# Side-chain substitutions in a minibinder against the thioesterase PaaI

The target was the bacterial hydroxyphenylacetyl-CoA thioesterase PaaI.

Target sequence: MNSPEELAQAVVKKMYDNDPFSQWLGIEVSGVAPHKATCTMEVRKEMLNGFGVTHGGIAYSLADSAFAFASNTVGQVSVSIDNSISYPAPVRPGDTLTASAELRSAANRVATYDVNVINQDNTVVALFRGTVYRTKKQHFPESN

Starting binder sequence: GFQDILREEYAGMSRPEIIAELRELRQLFRDDLNAIDGDDALSAMVKAILRSLIAQISAMIREYSQ

All structures were predicted by computer, and all outcomes were calculated from the modelled interfaces rather than measured.

## E8D

Glu8, in helix 1 of the binder, had no persistent contact with the target. Shortening it to aspartate made no appreciable difference to the prediction, and the parent sequence was kept. Asp8 also lacked a partner, so the interface probably had little means of sensing the substitution.

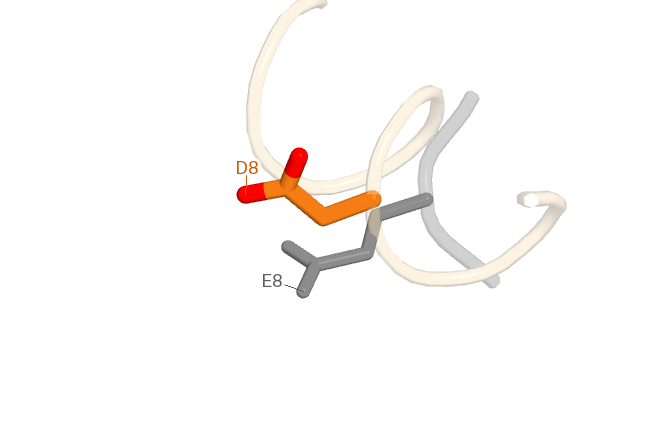
The E8D site, with the old side chain in gray and the new in orange; target residues, blue in close-ups, are too distant to appear here. In every panel, a dashed line is a polar contact in that particular model; a bond that most other predictions lack is treated as absent in the text.

## L28Q

Leu28 in helix 2, which grazed the target's Asn108 and Arg109, was replaced by glutamine. The variant was predicted to be level with the parent sequence and was set aside. Gln28 formed a hydrogen bond to Arg109, while the binder's Glu9 lost its salt bridge to that arginine. One polar interaction may have offset the other.

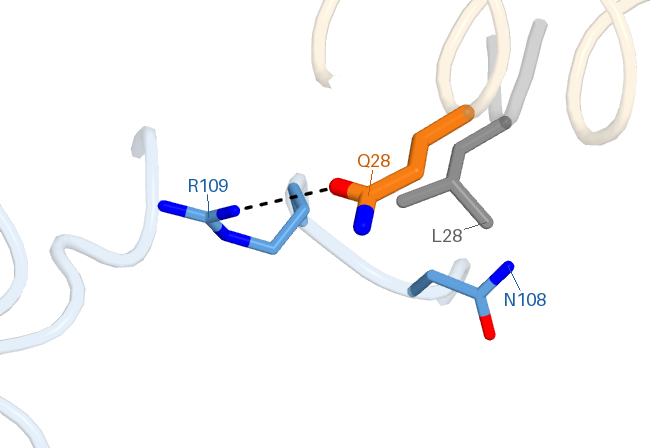
L28Q beside the target's Asn108 and Arg109.

## F29L

The ring of Phe29, in helix 2, lay against the target's Arg109, Val110 and Tyr133. Substituting leucine brought neither a predicted gain nor a loss, and phenylalanine stayed. Leu29 only brushed Arg109, and the salt bridge from the binder's Glu9 again disappeared. However, the binder's Leu50 now met Val110, perhaps making up for some of the lost packing.

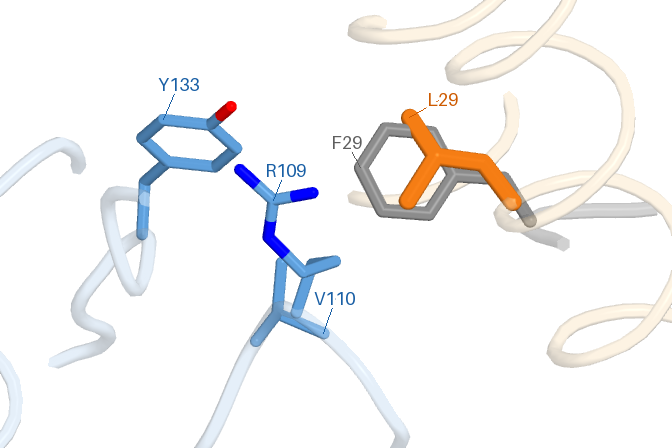
F29L with the target's Arg109, Val110 and Tyr133.

## I49K

Ile49 in helix 3 rested on the target's strand residues Asp82 and Thr131. With lysine in its place, predicted binding was essentially unchanged, and the parent sequence stood. Lys49 preserved the packing and added a salt bridge to Asp82, but the binder's Met45 lost contact with the target's Arg129. That loss, or the cost of desolvating the charges, may have cancelled any benefit.

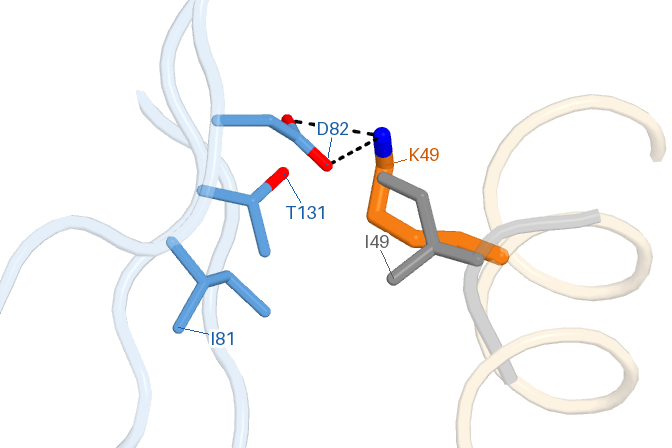
I49K with the target's Ile81, Asp82 and Thr131.

## E9Q

Glu9 in helix 1 formed a salt bridge with the target's Arg109, lay against Thr135, and hydrogen-bonded to Tyr133 and the backbone of Lys136. Converting it to glutamine gave a predicted loss. Gln9 made only glancing contact with Tyr133, Thr135 and Lys136. Because earlier variants had shed the salt bridge without penalty, the hydrogen bonds accepted by the carboxylate were probably the more important casualty.

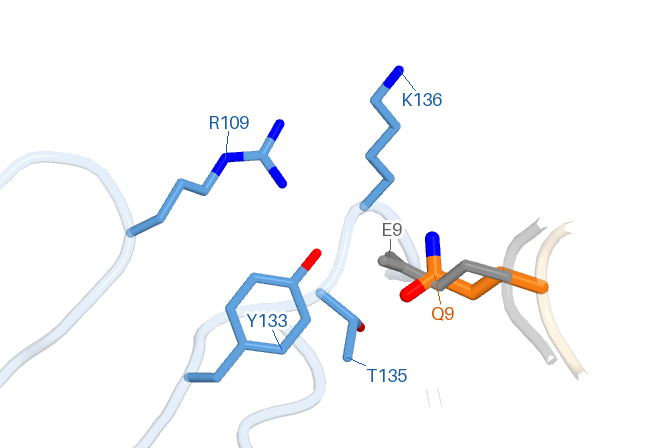
E9Q among the target's Arg109, Tyr133, Thr135 and Lys136.

## E21K

This substitution reversed the charge of Glu21, a helix 2 residue that formed a salt bridge with the target's Lys136. A predicted loss followed. Lys21 placed its positive charge near Lys136, presumably turning an attraction into a repulsion.

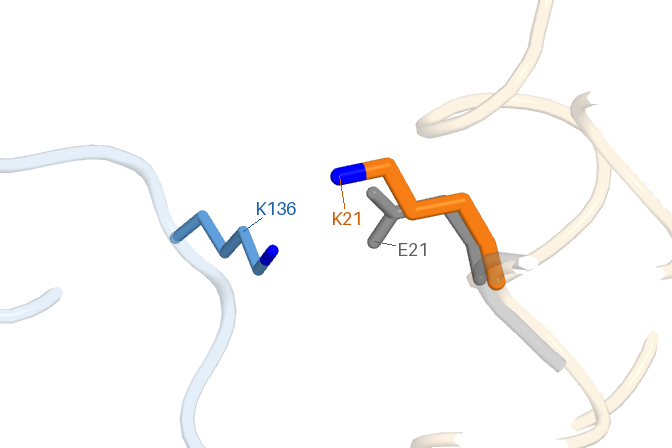
E21K beside the target's Lys136.

## M45T

Met45 in helix 3, which packed against the target's Thr112 and Arg129, was exchanged for the smaller, polar threonine. The result was a predicted gain, and this variant became the parent sequence. Thr45 made only marginal contact with Arg129, so its own contacts did not explain the improvement. Removing a long, flexible side chain may have let neighboring residues settle more closely.

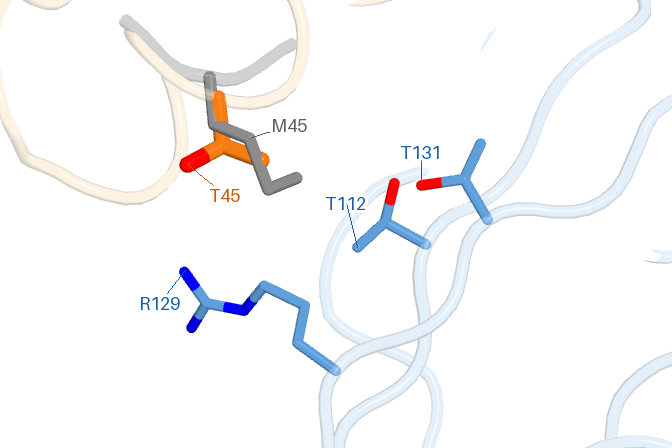
M45T with the target's Thr112, Arg129 and Thr131.

## L53M

Leu53 in helix 3 made a hydrophobic contact with the target's Ile81. Methionine at this position produced a predicted loss, although it kept that contact and also reached the target's Val110. The contacts offered no clear reason; ordering a more flexible side chain may have cost more than the added packing returned.

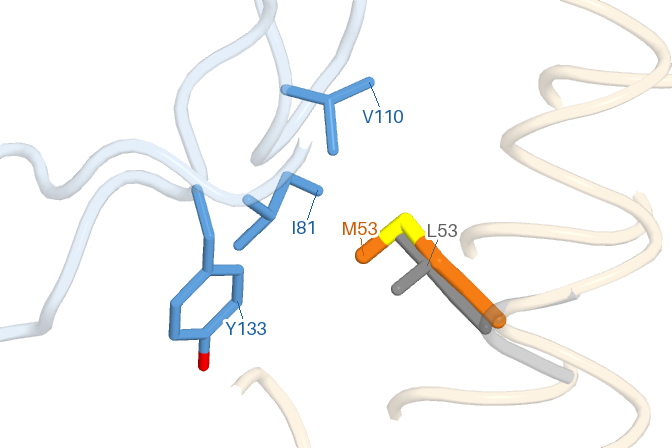
L53M with the target's Ile81, Val110 and Tyr133.

## D32Q

Asp32 in helix 2 sat against the target's loop residues Ala107 and Asn108, hydrogen-bonding to both the backbone and the side chain of Asn108. Replacing it with glutamine caused a large predicted loss. Gln32 retained only the Ala107 contact, and the binder's Leu42 parted from the target's Ser105. The longer, neutral side chain apparently could not reproduce the hydrogen-bond geometry.

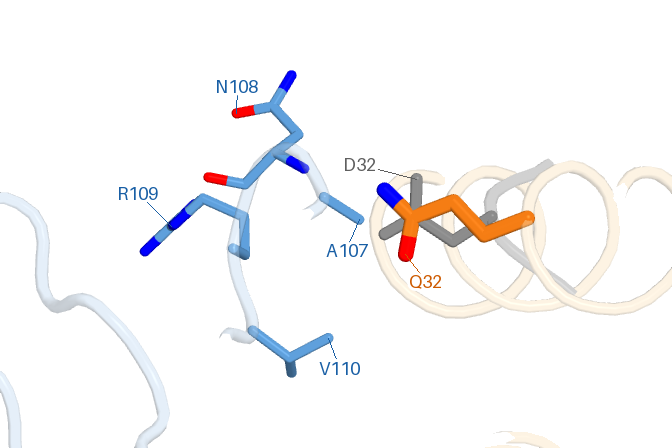
D32Q with the target's Ala107, Asn108, Arg109 and Val110.

## D32N

Asp32, the binder's link to the target's Ala107 and Asn108, was next changed to asparagine, which has nearly the same shape. This gave a predicted loss, though a smaller one than glutamine had. Asn32 likewise touched Ala107 alone. Since matching the length did not preserve the hydrogen bonds, the loop seemed to need the carboxylate itself, a stronger acceptor than an amide.

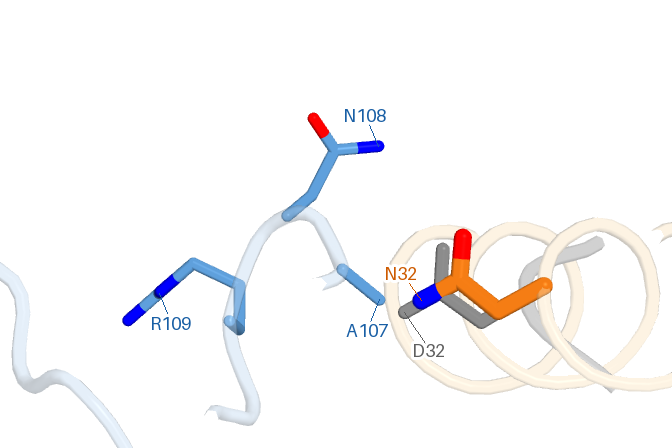
D32N with the target's Ala107, Asn108 and Arg109.

## L6Y

Tyrosine was substituted for Leu6, a helix 1 residue that leaned on the target's Tyr133. The predicted loss was large. Tyr6 found no stable contact, and the binder's Phe2 came away from the target's Ile81. The bulkier ring probably did not fit the space leucine had filled and disturbed the seating of the helix.

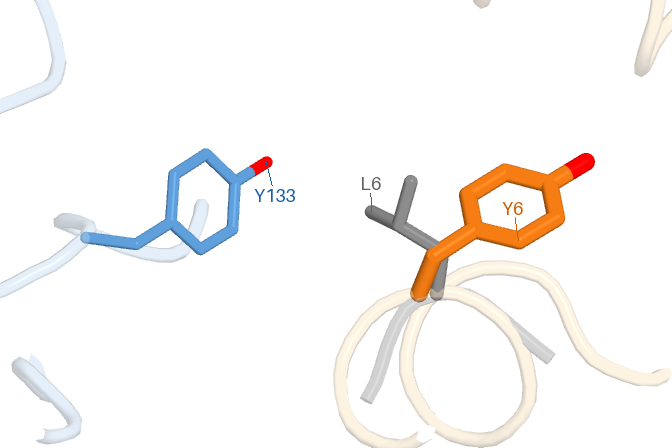
L6Y beside the target's Tyr133.

## L42A

In the parent sequence carrying Thr45, Leu42 of helix 3 touched the target's Arg104 and Ser105, as well as Thr112 and Arg129, the former partners of Met45. Truncation to alanine led to a large predicted loss. Ala42 merely skimmed Arg104, Ser105 and Arg129. The binder's Thr45 and Leu50 picked up contacts with the target's Arg129 and Val110, respectively, but these apparently could not replace leucine's coverage of the strands.

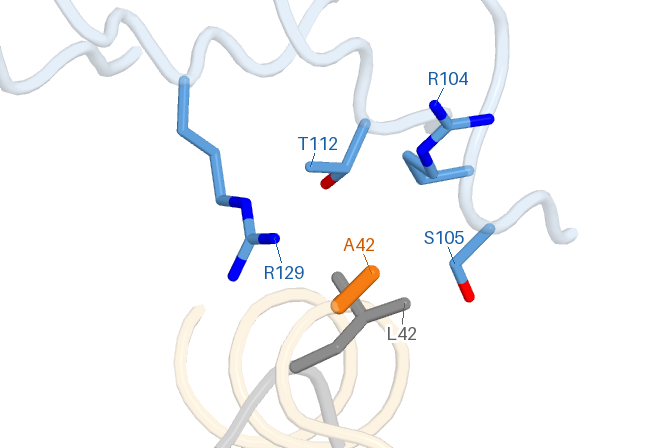
L42A with the target's Arg104, Ser105, Thr112 and Arg129.

## A48R

Ala48 in helix 3 had no lasting contact with the target. Arginine in its place yielded a predicted gain and joined M45T in the parent sequence. Arg48 formed a salt bridge with the target's Asp82. Lys49 had reached the same acid without benefit; the advantage here may have been that an idle position supplied the charge while the binder's Ile49 stayed in place.

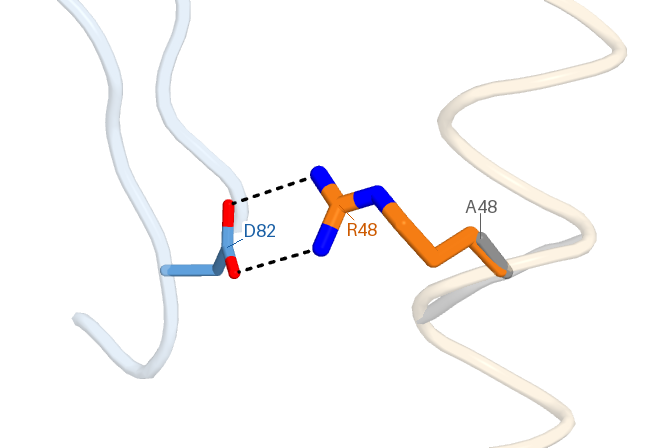
A48R beside the target's Asp82.

## R48W

The binder's Arg48, now paired with the target's Asp82, was changed to tryptophan. The variant showed a predicted loss. Trp48 made only slight contact with Asp82 and could form no salt bridge, suggesting that arginine had helped through its charge and reach rather than its bulk.

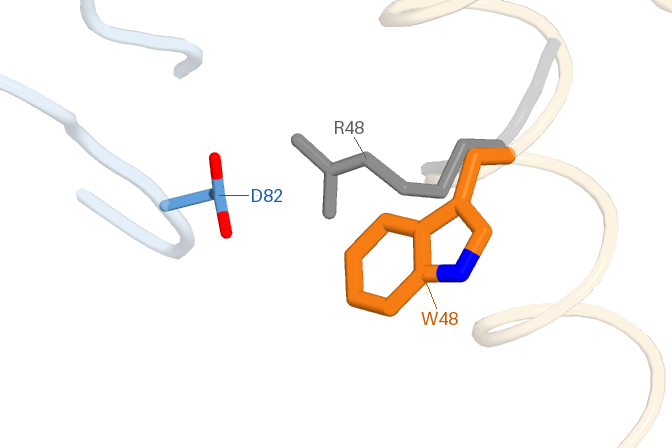
R48W beside the target's Asp82.

## E8D

In the current parent sequence, Glu8 of helix 1 lightly touched the target's Lys137. Aspartate again left the prediction about where it had been and was not adopted. Asp8 did form a salt bridge with Lys137, but an ion pair at the edge of an interface competes with water and probably contributed little.

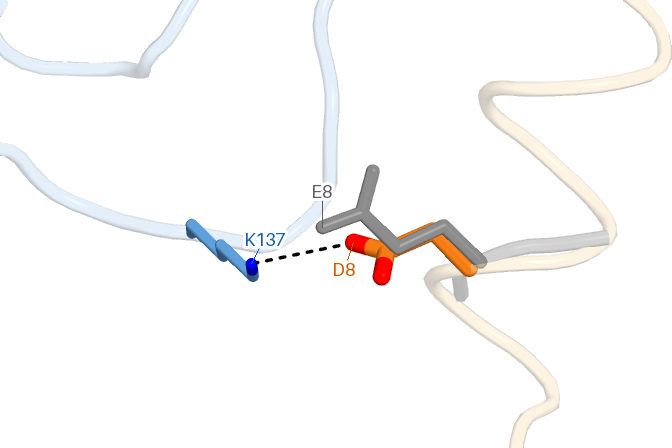
E8D beside the target's Lys137.

## I49V

Valine shortened the binder's Ile49, which lay on the target's Asp82 and Thr131, by a single carbon. The predicted effect was neutral, and isoleucine was retained. Val49 kept the same partners, and the binder's Thr45 settled against the target's Arg129. The extra carbon thus appeared dispensable.

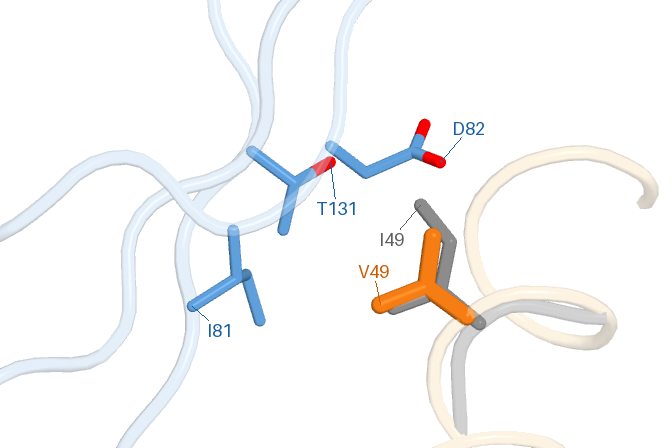
I49V with the target's Ile81, Asp82 and Thr131.

## L28Y

Leu28 in helix 2 by now packed against the target's Asn108. Introducing tyrosine resulted in a predicted loss. Tyr28 maintained the contact, but the binder's Asp32, a helical turn away, lost its own packing against Asn108. The ring may have crowded this sensitive neighbor.

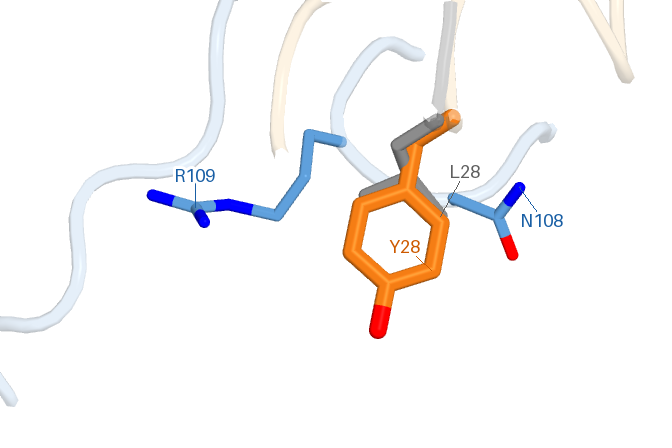
L28Y beside the target's Asn108 and Arg109.

## I49Y

Tyrosine was also tried in place of the binder's Ile49, over the target's Asp82 and Thr131. A large predicted loss ensued. Tyr49 kept those contacts, packed against the target's Ile81 and hydrogen-bonded to its backbone. Elsewhere, however, the binder's Arg48 lost its salt bridge to Asp82, and Leu42 separated from the target's Thr112 and Arg129. Since lysine and valine had been tolerated, the rigid ring probably displaced helix 3.

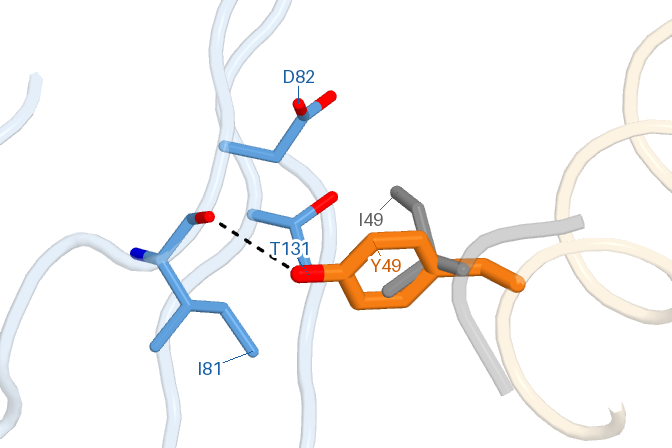
I49Y with the target's Ile81, Asp82 and Thr131.

## L28M

The binder's Leu28, in contact with the target's Asn108, was replaced by methionine. No meaningful change was predicted, and the parent sequence was kept. Met28 lay against Asn108 as leucine had. Together with the glutamine and tyrosine variants, this suggested a position that accepted flexible side chains more readily than a large ring.

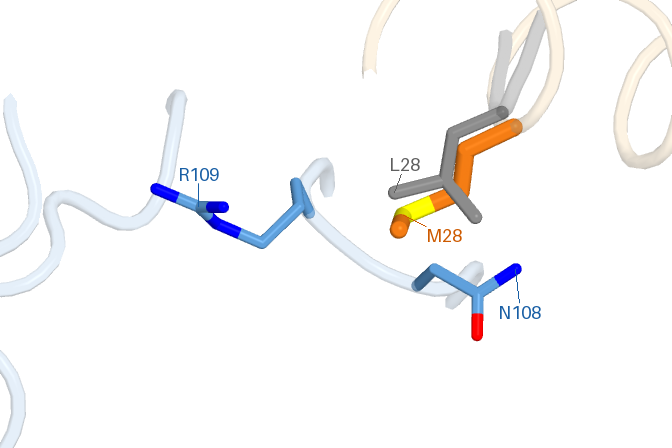
L28M beside the target's Asn108 and Arg109.

## The resulting design and the preferences of PaaI

The best design was M45T/A48R, a predicted gain over the starting sequence with a confidently modelled interface.

Final binder sequence: GFQDILREEYAGMSRPEIIAELRELRQLFRDDLNAIDGDDALSATVKRILRSLIAQISAMIREYSQ

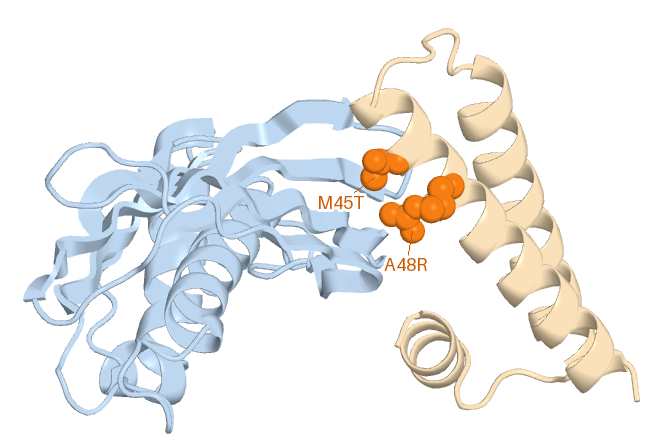
The whole final complex, with the target in pale blue, the binder in pale orange and the M45T/A48R side chains as orange spheres.

The predictions favored acidic binder residues facing the target's loops: Asp32 at Asn108, Glu21 at Lys136, and Glu9 at the Lys136 backbone and nearby Tyr133. Amides were poor substitutes at binder positions 9 and 32, as was a positive charge at 21.

Against the target's strands, they favored closely fitting hydrophobic side chains, notably the binder's Leu6 on Tyr133, Leu53 on Ile81, and Leu42 across Arg104, Ser105, Thr112 and Arg129. The binder's Phe2, Ile5, Leu25 and Phe29 also surrounded Tyr133, although the first three were never varied and the last tolerated leucine. Helix 3 did best with the small threonine at 45, an arginine at 48 to meet the target's Asp82, and a non-aromatic residue at 49.

The predictions disfavored trimming Leu42 to alanine, methionine at 53, tryptophan at 48, and tyrosine at 6, 28 or 49. Each tyrosine cost another binder residue its contact, so a new side chain was best judged by its effect on the whole modelled interface.